Scientist: The target is the transcriptional repressor NrdR from Actinomycetota: MYCPFCHNEQSRVIDSRVIDSGTSIRRRRECAACKGRFTTIEKAVLSVVKRNGLAEPFSRDKLIRGVKRACQGRDVSDDALKKLAQEVEETVRSHGSSQVNANDIGLAILEPLRDLDEVAYLRFASVYKSFESADDFESEIRLMRRRDRDSF

The starting minibinder is: MRLRRLSERVRRILAEDFREFVRESGWLFEFVFDGFPDILAAYAWEDDDGDVRLFLLRLRDPRGRERFVAVFSAEELEELQ

Structure prediction before any mutation:
């Protein structure tokens, strides 16, 4: 790894810590030549494959922005959105693949969003479950009411 | 529950909100549609007491498939009148 100060190719790791709920490793490095110290972050690659077949890196920030827009007019805190985004990322990464369909990310948002806000959930579900009629909304509402009654 | 078709003025307001939602959330829209859909009609979805629970858009994607999406709540639309 090139030193950011002098471009020497050799450095050594002097400290490593697991961060981001186990998904990243922060390393402190020291350049072999100039003795400059710098930090690197390692993370498993996760790419989102879009409908057109192109891939982009997974972005927790983009996820939060999309969900926040669906929650427009609702009483949902930024902390709740951050927790939801962490939950979704953990779910997606638990599959073990370095690639995920963009649609599967949308589907993975649905369960934690349902627990957070019913209206925002219906906005998302209508898109990602391909609702074709008002009957689909009624069926979804009936499922939500049943799950709330059975959940602890 | 039943659908009540909304005026053309209200359809345009709701369609613009949906366009803004898609634009601001870009990656979400790219997952579902092959391009921006045609917005055909807007509806209030009312419960048995006549209270509006959701607003819906009927849309047609570029492949000709019709879908329904939820948009504003009743509270949000009252502010737009």

None of these binders has been made or tested, so all structures and binding effects are predictions.

In the first trial, do the binder swaps Glu20→Tyr, Glu24→Lys, Leu56→Met and Ala70→Val leave binding intact?

Colleague: No, they impair predicted binding. Binder Glu24 loses its salt bridge to target Arg69, which may repel the incoming lysine. Tyr20 only grazes that arginine, Met56 stays against target Phe137, and Val70 adds contact with target Leu122. The charge reversal is a plausible cause, but it isn't isolated.

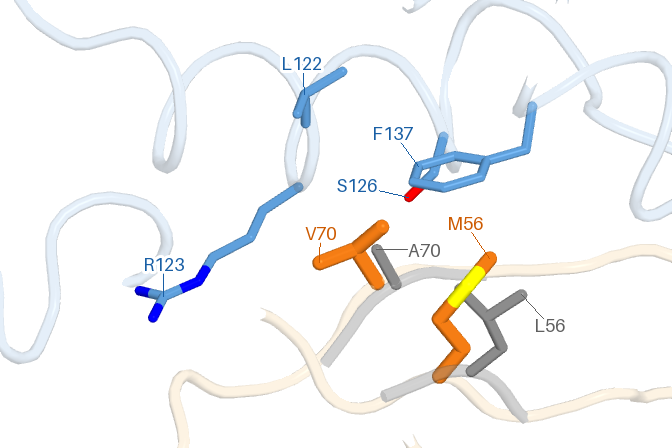
Ala70→Val and Leu56→Met near target Leu122, Arg123 and Phe137, with old side chains gray, new ones orange and target residues blue. Dashes in these pictures mark polar contacts in a single prediction; some don't hold up in repeat predictions, and the text doesn't count them.

Scientist: Say we put Leu3→Ile, Arg67→Leu, Phe68→Tyr and Ala70→Ile into the starting binder. Gain, loss, or no real change?

Colleague: A predicted loss. Leucine cannot make binder Arg67's hydrogen bond to target Ser130, and Ile70 may crowd the space beside target Leu122 and Phe137. Binder positions 3 and 68 keep their contacts.

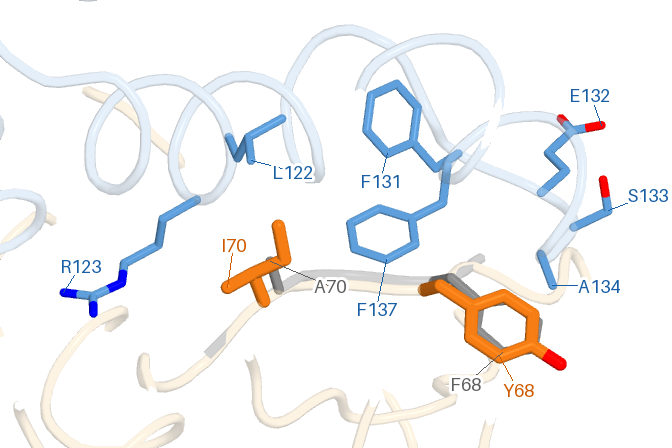
Phe68→Tyr and Ala70→Ile near target Leu122, Phe131, Glu132 and Phe137.

Scientist: Is the variant with Phe33→Val, Asp34→Val, Val69→Ile and Glu76→Ala an improvement over the running best?

Colleague: No, it's predicted to be on par, so the starting design stays. The salt bridges from binder Asp34 to target Arg51 and binder Glu76 to target Arg123 vanish, suggesting they are dispensable or offset by new contacts elsewhere. Ile69 rests on target Ser126 as valine does.

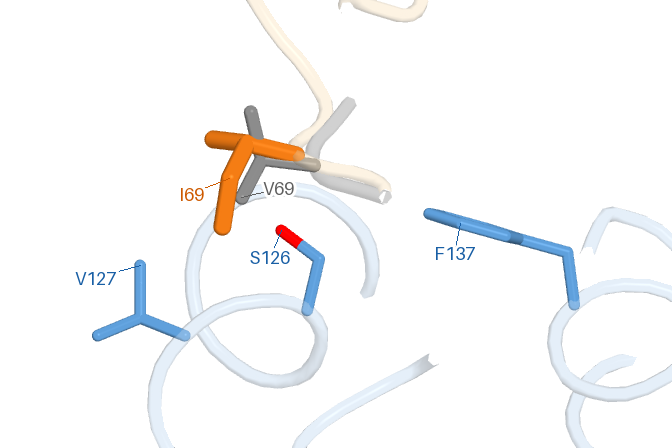
Val69→Ile near target Ser126, Val127 and Phe137.

Scientist: Do Glu30→Met, Leu54→Val and Ala70→Ser reduce the binder's affinity?

Colleague: Yes, predicted affinity falls sharply. The variant cannot be placed reliably, so only the old contacts offer clues. Methionine cannot replace binder Glu30's salt bridge to target Lys50, while a shorter Val54 and polar Ser70 may suit target Phe137 less well.

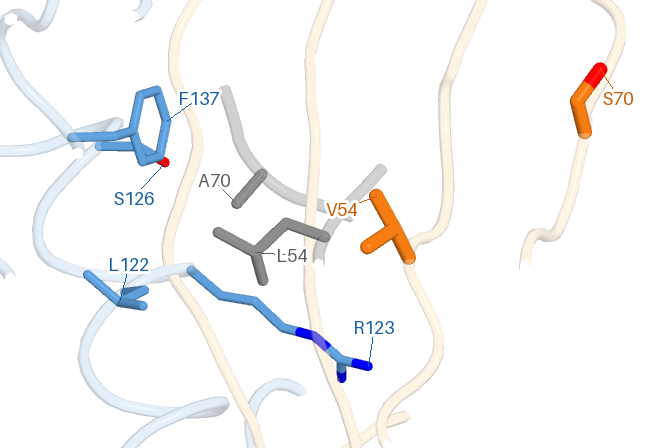
Ala70→Ser and Leu54→Val, overlaid on the earlier pose near target Leu122, Ser126 and Phe137.

Scientist: Does binding survive Glu66→Tyr, Phe68→Gly, Val71→Ile and Glu76→Asp?

Colleague: No, modelled binding is badly impaired, and the bound arrangement is uncertain. In the running best, binder Phe68 pairs its backbone with target Phe131 and lies against Glu132 and Ser133. Glycine removes the ring and may loosen that strand, though the other swaps could contribute.

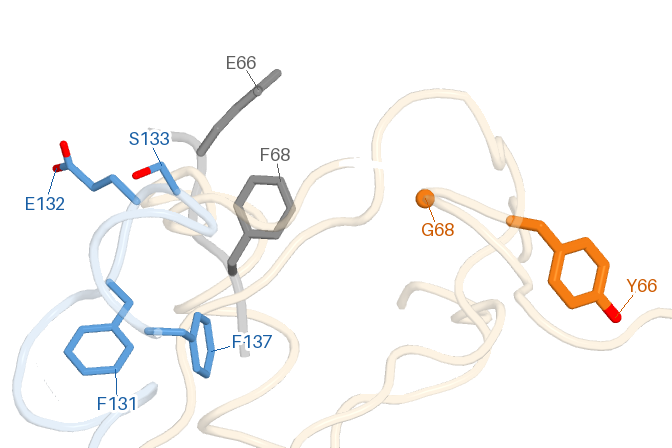
Phe68→Gly and Glu66→Tyr, overlaid on the earlier pose near target Phe131, Glu132 and Ser133.

Scientist: Suppose the binder carries Arg67→Ser and Val69→Asp. Gain, loss, or no real change?

Colleague: A large predicted loss, with no dependable structure to inspect. Serine may be too short to reach target Ser130 as Arg67 does. Aspartate puts a charge where binder Val69 meets target Ser126, and burying an unpaired charge is usually costly.

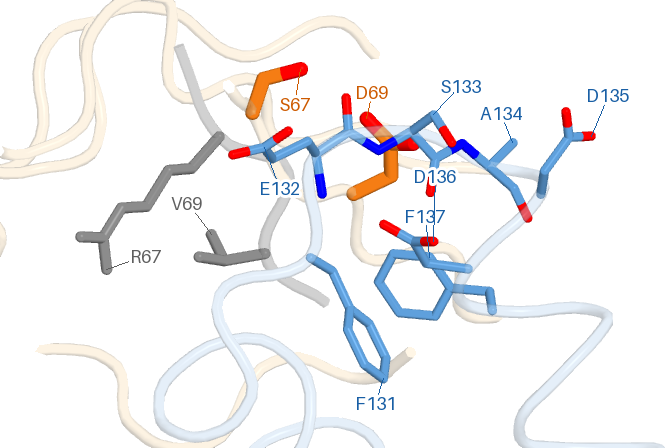
Val69→Asp and Arg67→Ser, overlaid on the earlier pose near target Phe131 through Phe137.

Scientist: Do Leu3→Ala and Arg53→Tyr improve on the running best?

Colleague: Yes, predicted binding improves, and both carry forward. Binder Arg53 has no stable partner, whereas Tyr53 hydrogen-bonds to target Glu118 and nestles against Val119, Leu122 and Ile141. A ring tipped with a hydroxyl suits a greasy patch bordered by an acid. That probably outweighs binder position 3 losing its hold on target Ala134.

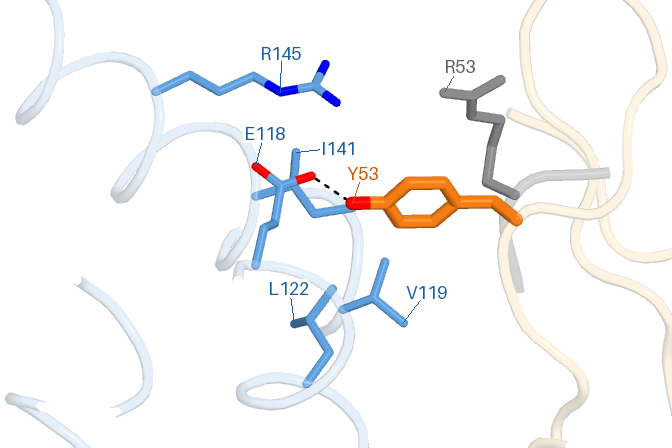
Arg53→Tyr near target Glu118, Val119, Leu122 and Ile141.

Scientist: Do Val32→Ile, Asp34→Val and Phe72→Pro lower affinity?

Colleague: Yes, computed affinity drops steeply, and no trustworthy complex emerges. Valine cannot keep binder Asp34's salt bridge to target Arg51. The other swaps alter binder Val32, which touches target Val127, and remove the Phe72 ring from target Arg69, Ala70, Gln72 and Arg123. The blame can't be assigned, especially as Asp34→Val also appears in an earlier neutral trial.

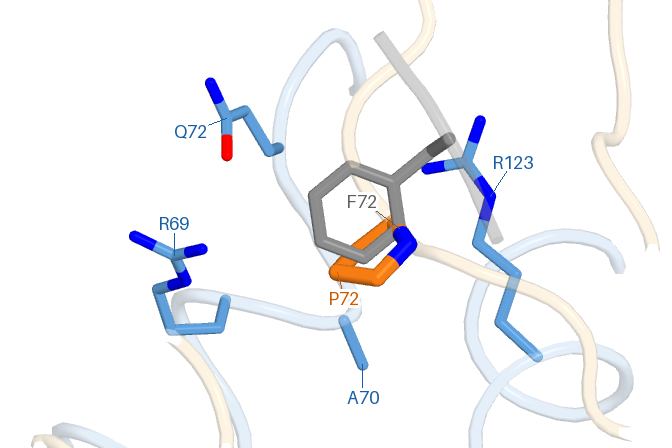
Phe72→Pro near target Arg69, Ala70, Gln72 and Arg123.

Scientist: Do Trp45→Leu, Phe72→Pro and Ser73→Val leave binding intact?

Colleague: Yes, and they greatly improve predicted binding, giving a new running best. Binder Pro72 still touches target Arg69 and Arg123, and Val73 gains a backbone hydrogen bond to target Gln72. Binder Phe21 picks up target Ala70 and Arg123, and binder Leu28 reaches target Ile109.

Yet Leu45 gives up most of the tryptophan's packing around target Phe137. Perhaps smaller side chains let the binder settle better overall. Since Phe72→Pro appears in both a large loss and a large gain, its companions evidently matter.

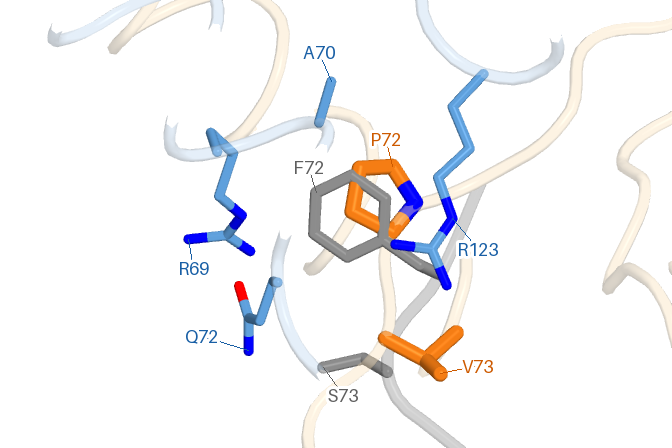
Phe72→Pro and Ser73→Val near target Arg69, Gln72 and Arg123.

Scientist: Say we engineer in Phe29→Leu and Leu56→Ile. Gain, loss, or no real change?

Colleague: A loss in modelled binding. Binder Leu29 still meets target Phe124, Val127 and Tyr128, but may fill this aromatic patch less well than a ring. Binder Ile56 keeps target Phe137 and loses Ala134. Either swap could be responsible.

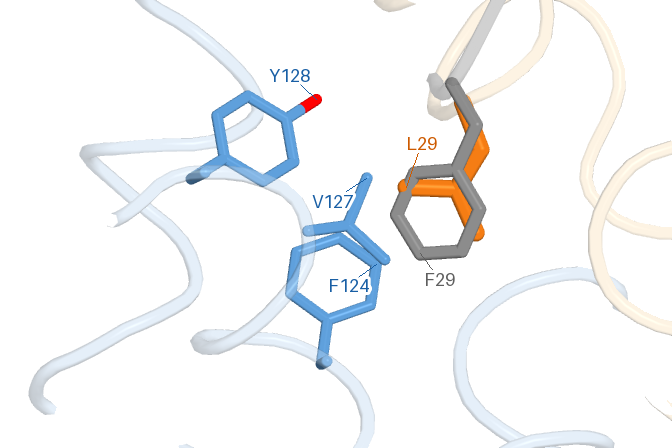
Phe29→Leu near target Phe124, Val127 and Tyr128.

Scientist: Is the variant with Arg11→Lys, Glu16→Arg, Ser25→Ala and Glu76→Pro better than the running best?

Colleague: Yes, it's a predicted improvement, and all four are kept. The contacts don't readily explain it. Position 25 only brushes target Gly66 before and after, and the others have no lasting partner. Elsewhere, binder Phe18 gains target Val127 while binder Val73 loses its hydrogen bond. Alanine may help by stabilizing the binder's helix.

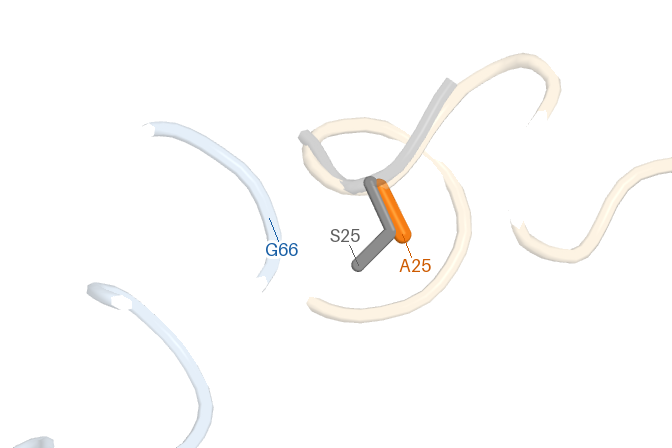
Ser25→Ala near target Gly66.

Scientist: Do Glu24→Val, Phe29→Leu, Tyr53→Ser and Leu54→Met reduce affinity?

Colleague: Yes, they're expected to reduce it. Binder Val24 touches target Arg65 but forfeits the salt bridge to Arg69. Binder Ser53 loses tyrosine's bond to target Glu118 and nearly all its packing. Positions 29 and 54 keep their partners, although their fit may change.

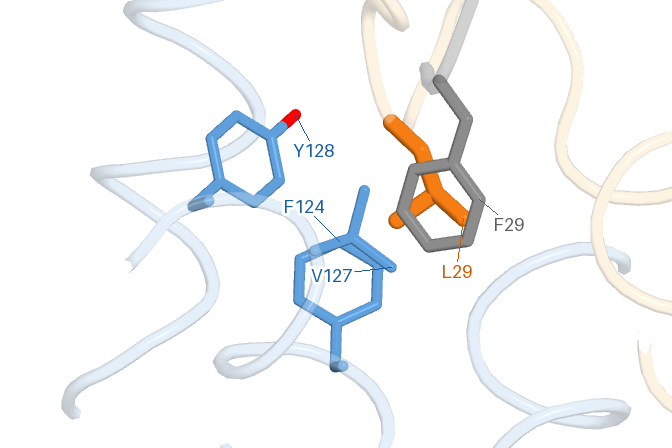
Phe29→Leu beside target Phe124, Val127 and Tyr128.

Scientist: Is binding preserved with Arg67→Leu, Phe68→Asn, Ala70→Tyr and Val71→Asp?

Colleague: No, it's predicted to suffer severely. Binder Arg67's hydrogen bonds to the target backbone at Ser126, Val127 and Lys129 disappear. Asn68 bonds to target Phe131 but lacks the former backbone pairing and ring packing. Tyr70 loses alanine's backbone bond to target Ser126 and its contact with Phe137, while Asp71 finds no partner. Tyrosine may be too bulky to let this strand lie close.

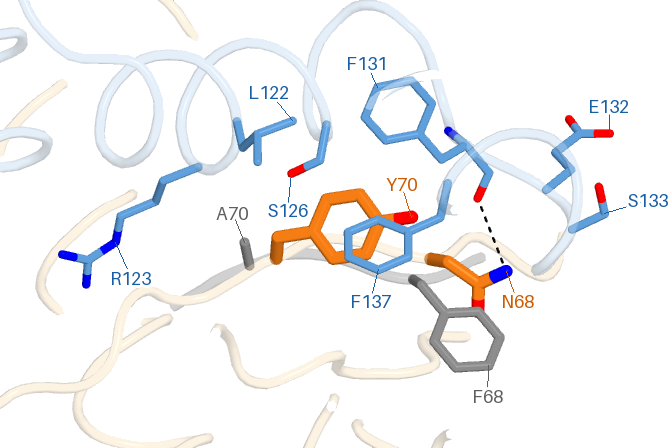
Ala70→Tyr and Phe68→Asn near target Arg123, Ser126, Phe131 and Phe137.

Scientist: Suppose we introduce Trp27→Tyr, Phe29→Ile and Phe33→Tyr. Gain, loss, or no real change?

Colleague: No real change in predicted binding, so the running best stands. Binder Tyr27 loses a hydrogen bond to target Glu56 but still covers Val48, Lys50, Ala102 and Ile105. Ile29 keeps phenylalanine's partners, so a ring there seems not to be essential. Tyr33 loses its backbone bond to target Arg51 and its contact with Val127, without an evident net cost.

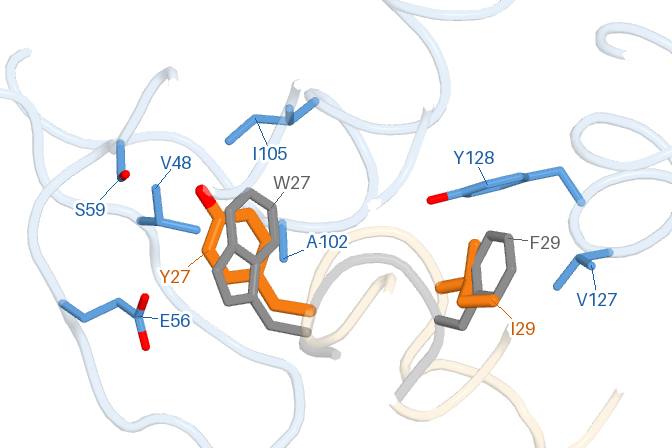
Trp27→Tyr and Phe29→Ile near target Val48, Glu56, Ile105 and Tyr128.

Scientist: Do Glu20→Gln, Phe29→Tyr, Phe31→Tyr and Asp34→Met improve on the running best?

Colleague: No, the prediction is a step backward. Salt bridges from binder Glu20 to target Arg69 and binder Asp34 to target Arg51 are lost. Tyr29 only skims target Val127, perhaps because its hydroxyl is unwelcome in that nonpolar patch. Tyr31 keeps its backbone bond to target Arg51 but loses its packing.

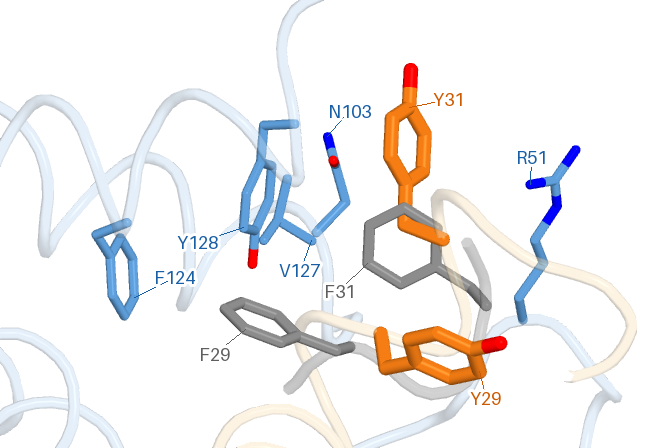
Phe31→Tyr and Phe29→Tyr near target Arg51, Asn103, Phe124 and Val127.

Scientist: Do Ala3→Met, Glu24→Lys, Leu54→Pro and Phe68→His weaken affinity?

Colleague: Yes, computed affinity declines. Binder Lys24 touches target Arg69 without a salt bridge. Pro54 loses leucine's contacts with target Leu122 and Phe137 and, lacking a backbone NH, may disturb its strand. His68 preserves the pairing with target Phe131 and Met3 gains packing around target Ala134, apparently too little to compensate.

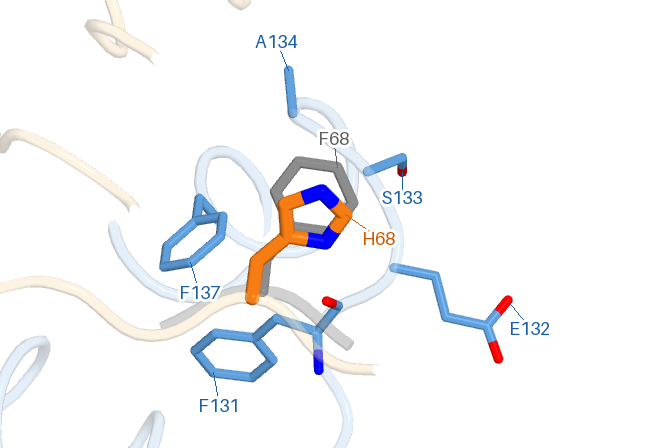
Phe68→His near target Phe131, Glu132 and Phe137.

Scientist: Which design comes out best overall?

Colleague: The one carrying Leu3→Ala, Arg11→Lys, Glu16→Arg, Ser25→Ala, Trp45→Leu, Arg53→Tyr, Phe72→Pro, Ser73→Val and Glu76→Pro, which is predicted to bind far better than the start. Its sequence is: MRARRLSERVKRILARDFREFVREAGWLFEFVFDGFPDILAAYALEDDDGDVYLFLLRLRDPRGRERFVAVPVAEPLEELQ

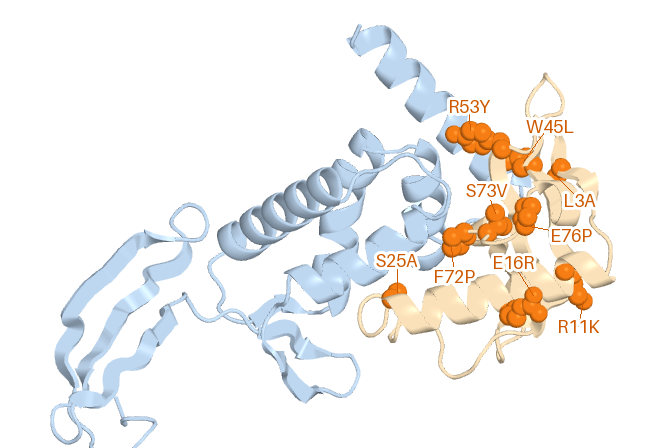
The whole final complex, with the target pale blue, the binder pale orange and side chains that differ from the start as orange spheres.

Scientist: What does this target want from a binder?

Colleague: The swaps come in groups, so preferences at single positions are inferences. The predictions favor acidic side chains facing target Arg69, especially binder Glu24, with binder Phe21 packed alongside. In the binder's loop, they favor an aromatic at 27, phenylalanine or possibly isoleucine at 29, and backbone hydrogen bonds to target Arg51.

On the binder's strands, they favor Tyr53 reaching target Glu118 and its nonpolar neighbors, and leucines at 54 and 56 against target Phe137. The strand beside target Ser126 and Phe131 fares best with Arg67 donating hydrogen bonds, Phe68 packing and pairing its backbone, a nonpolar residue at 69 and little alanine at 70.

Variants fare worse when they remove the binder's acid at 24, put leucine or tyrosine at 29, replace Ala70, or bring glycine, proline or aspartate into those contacting strand positions.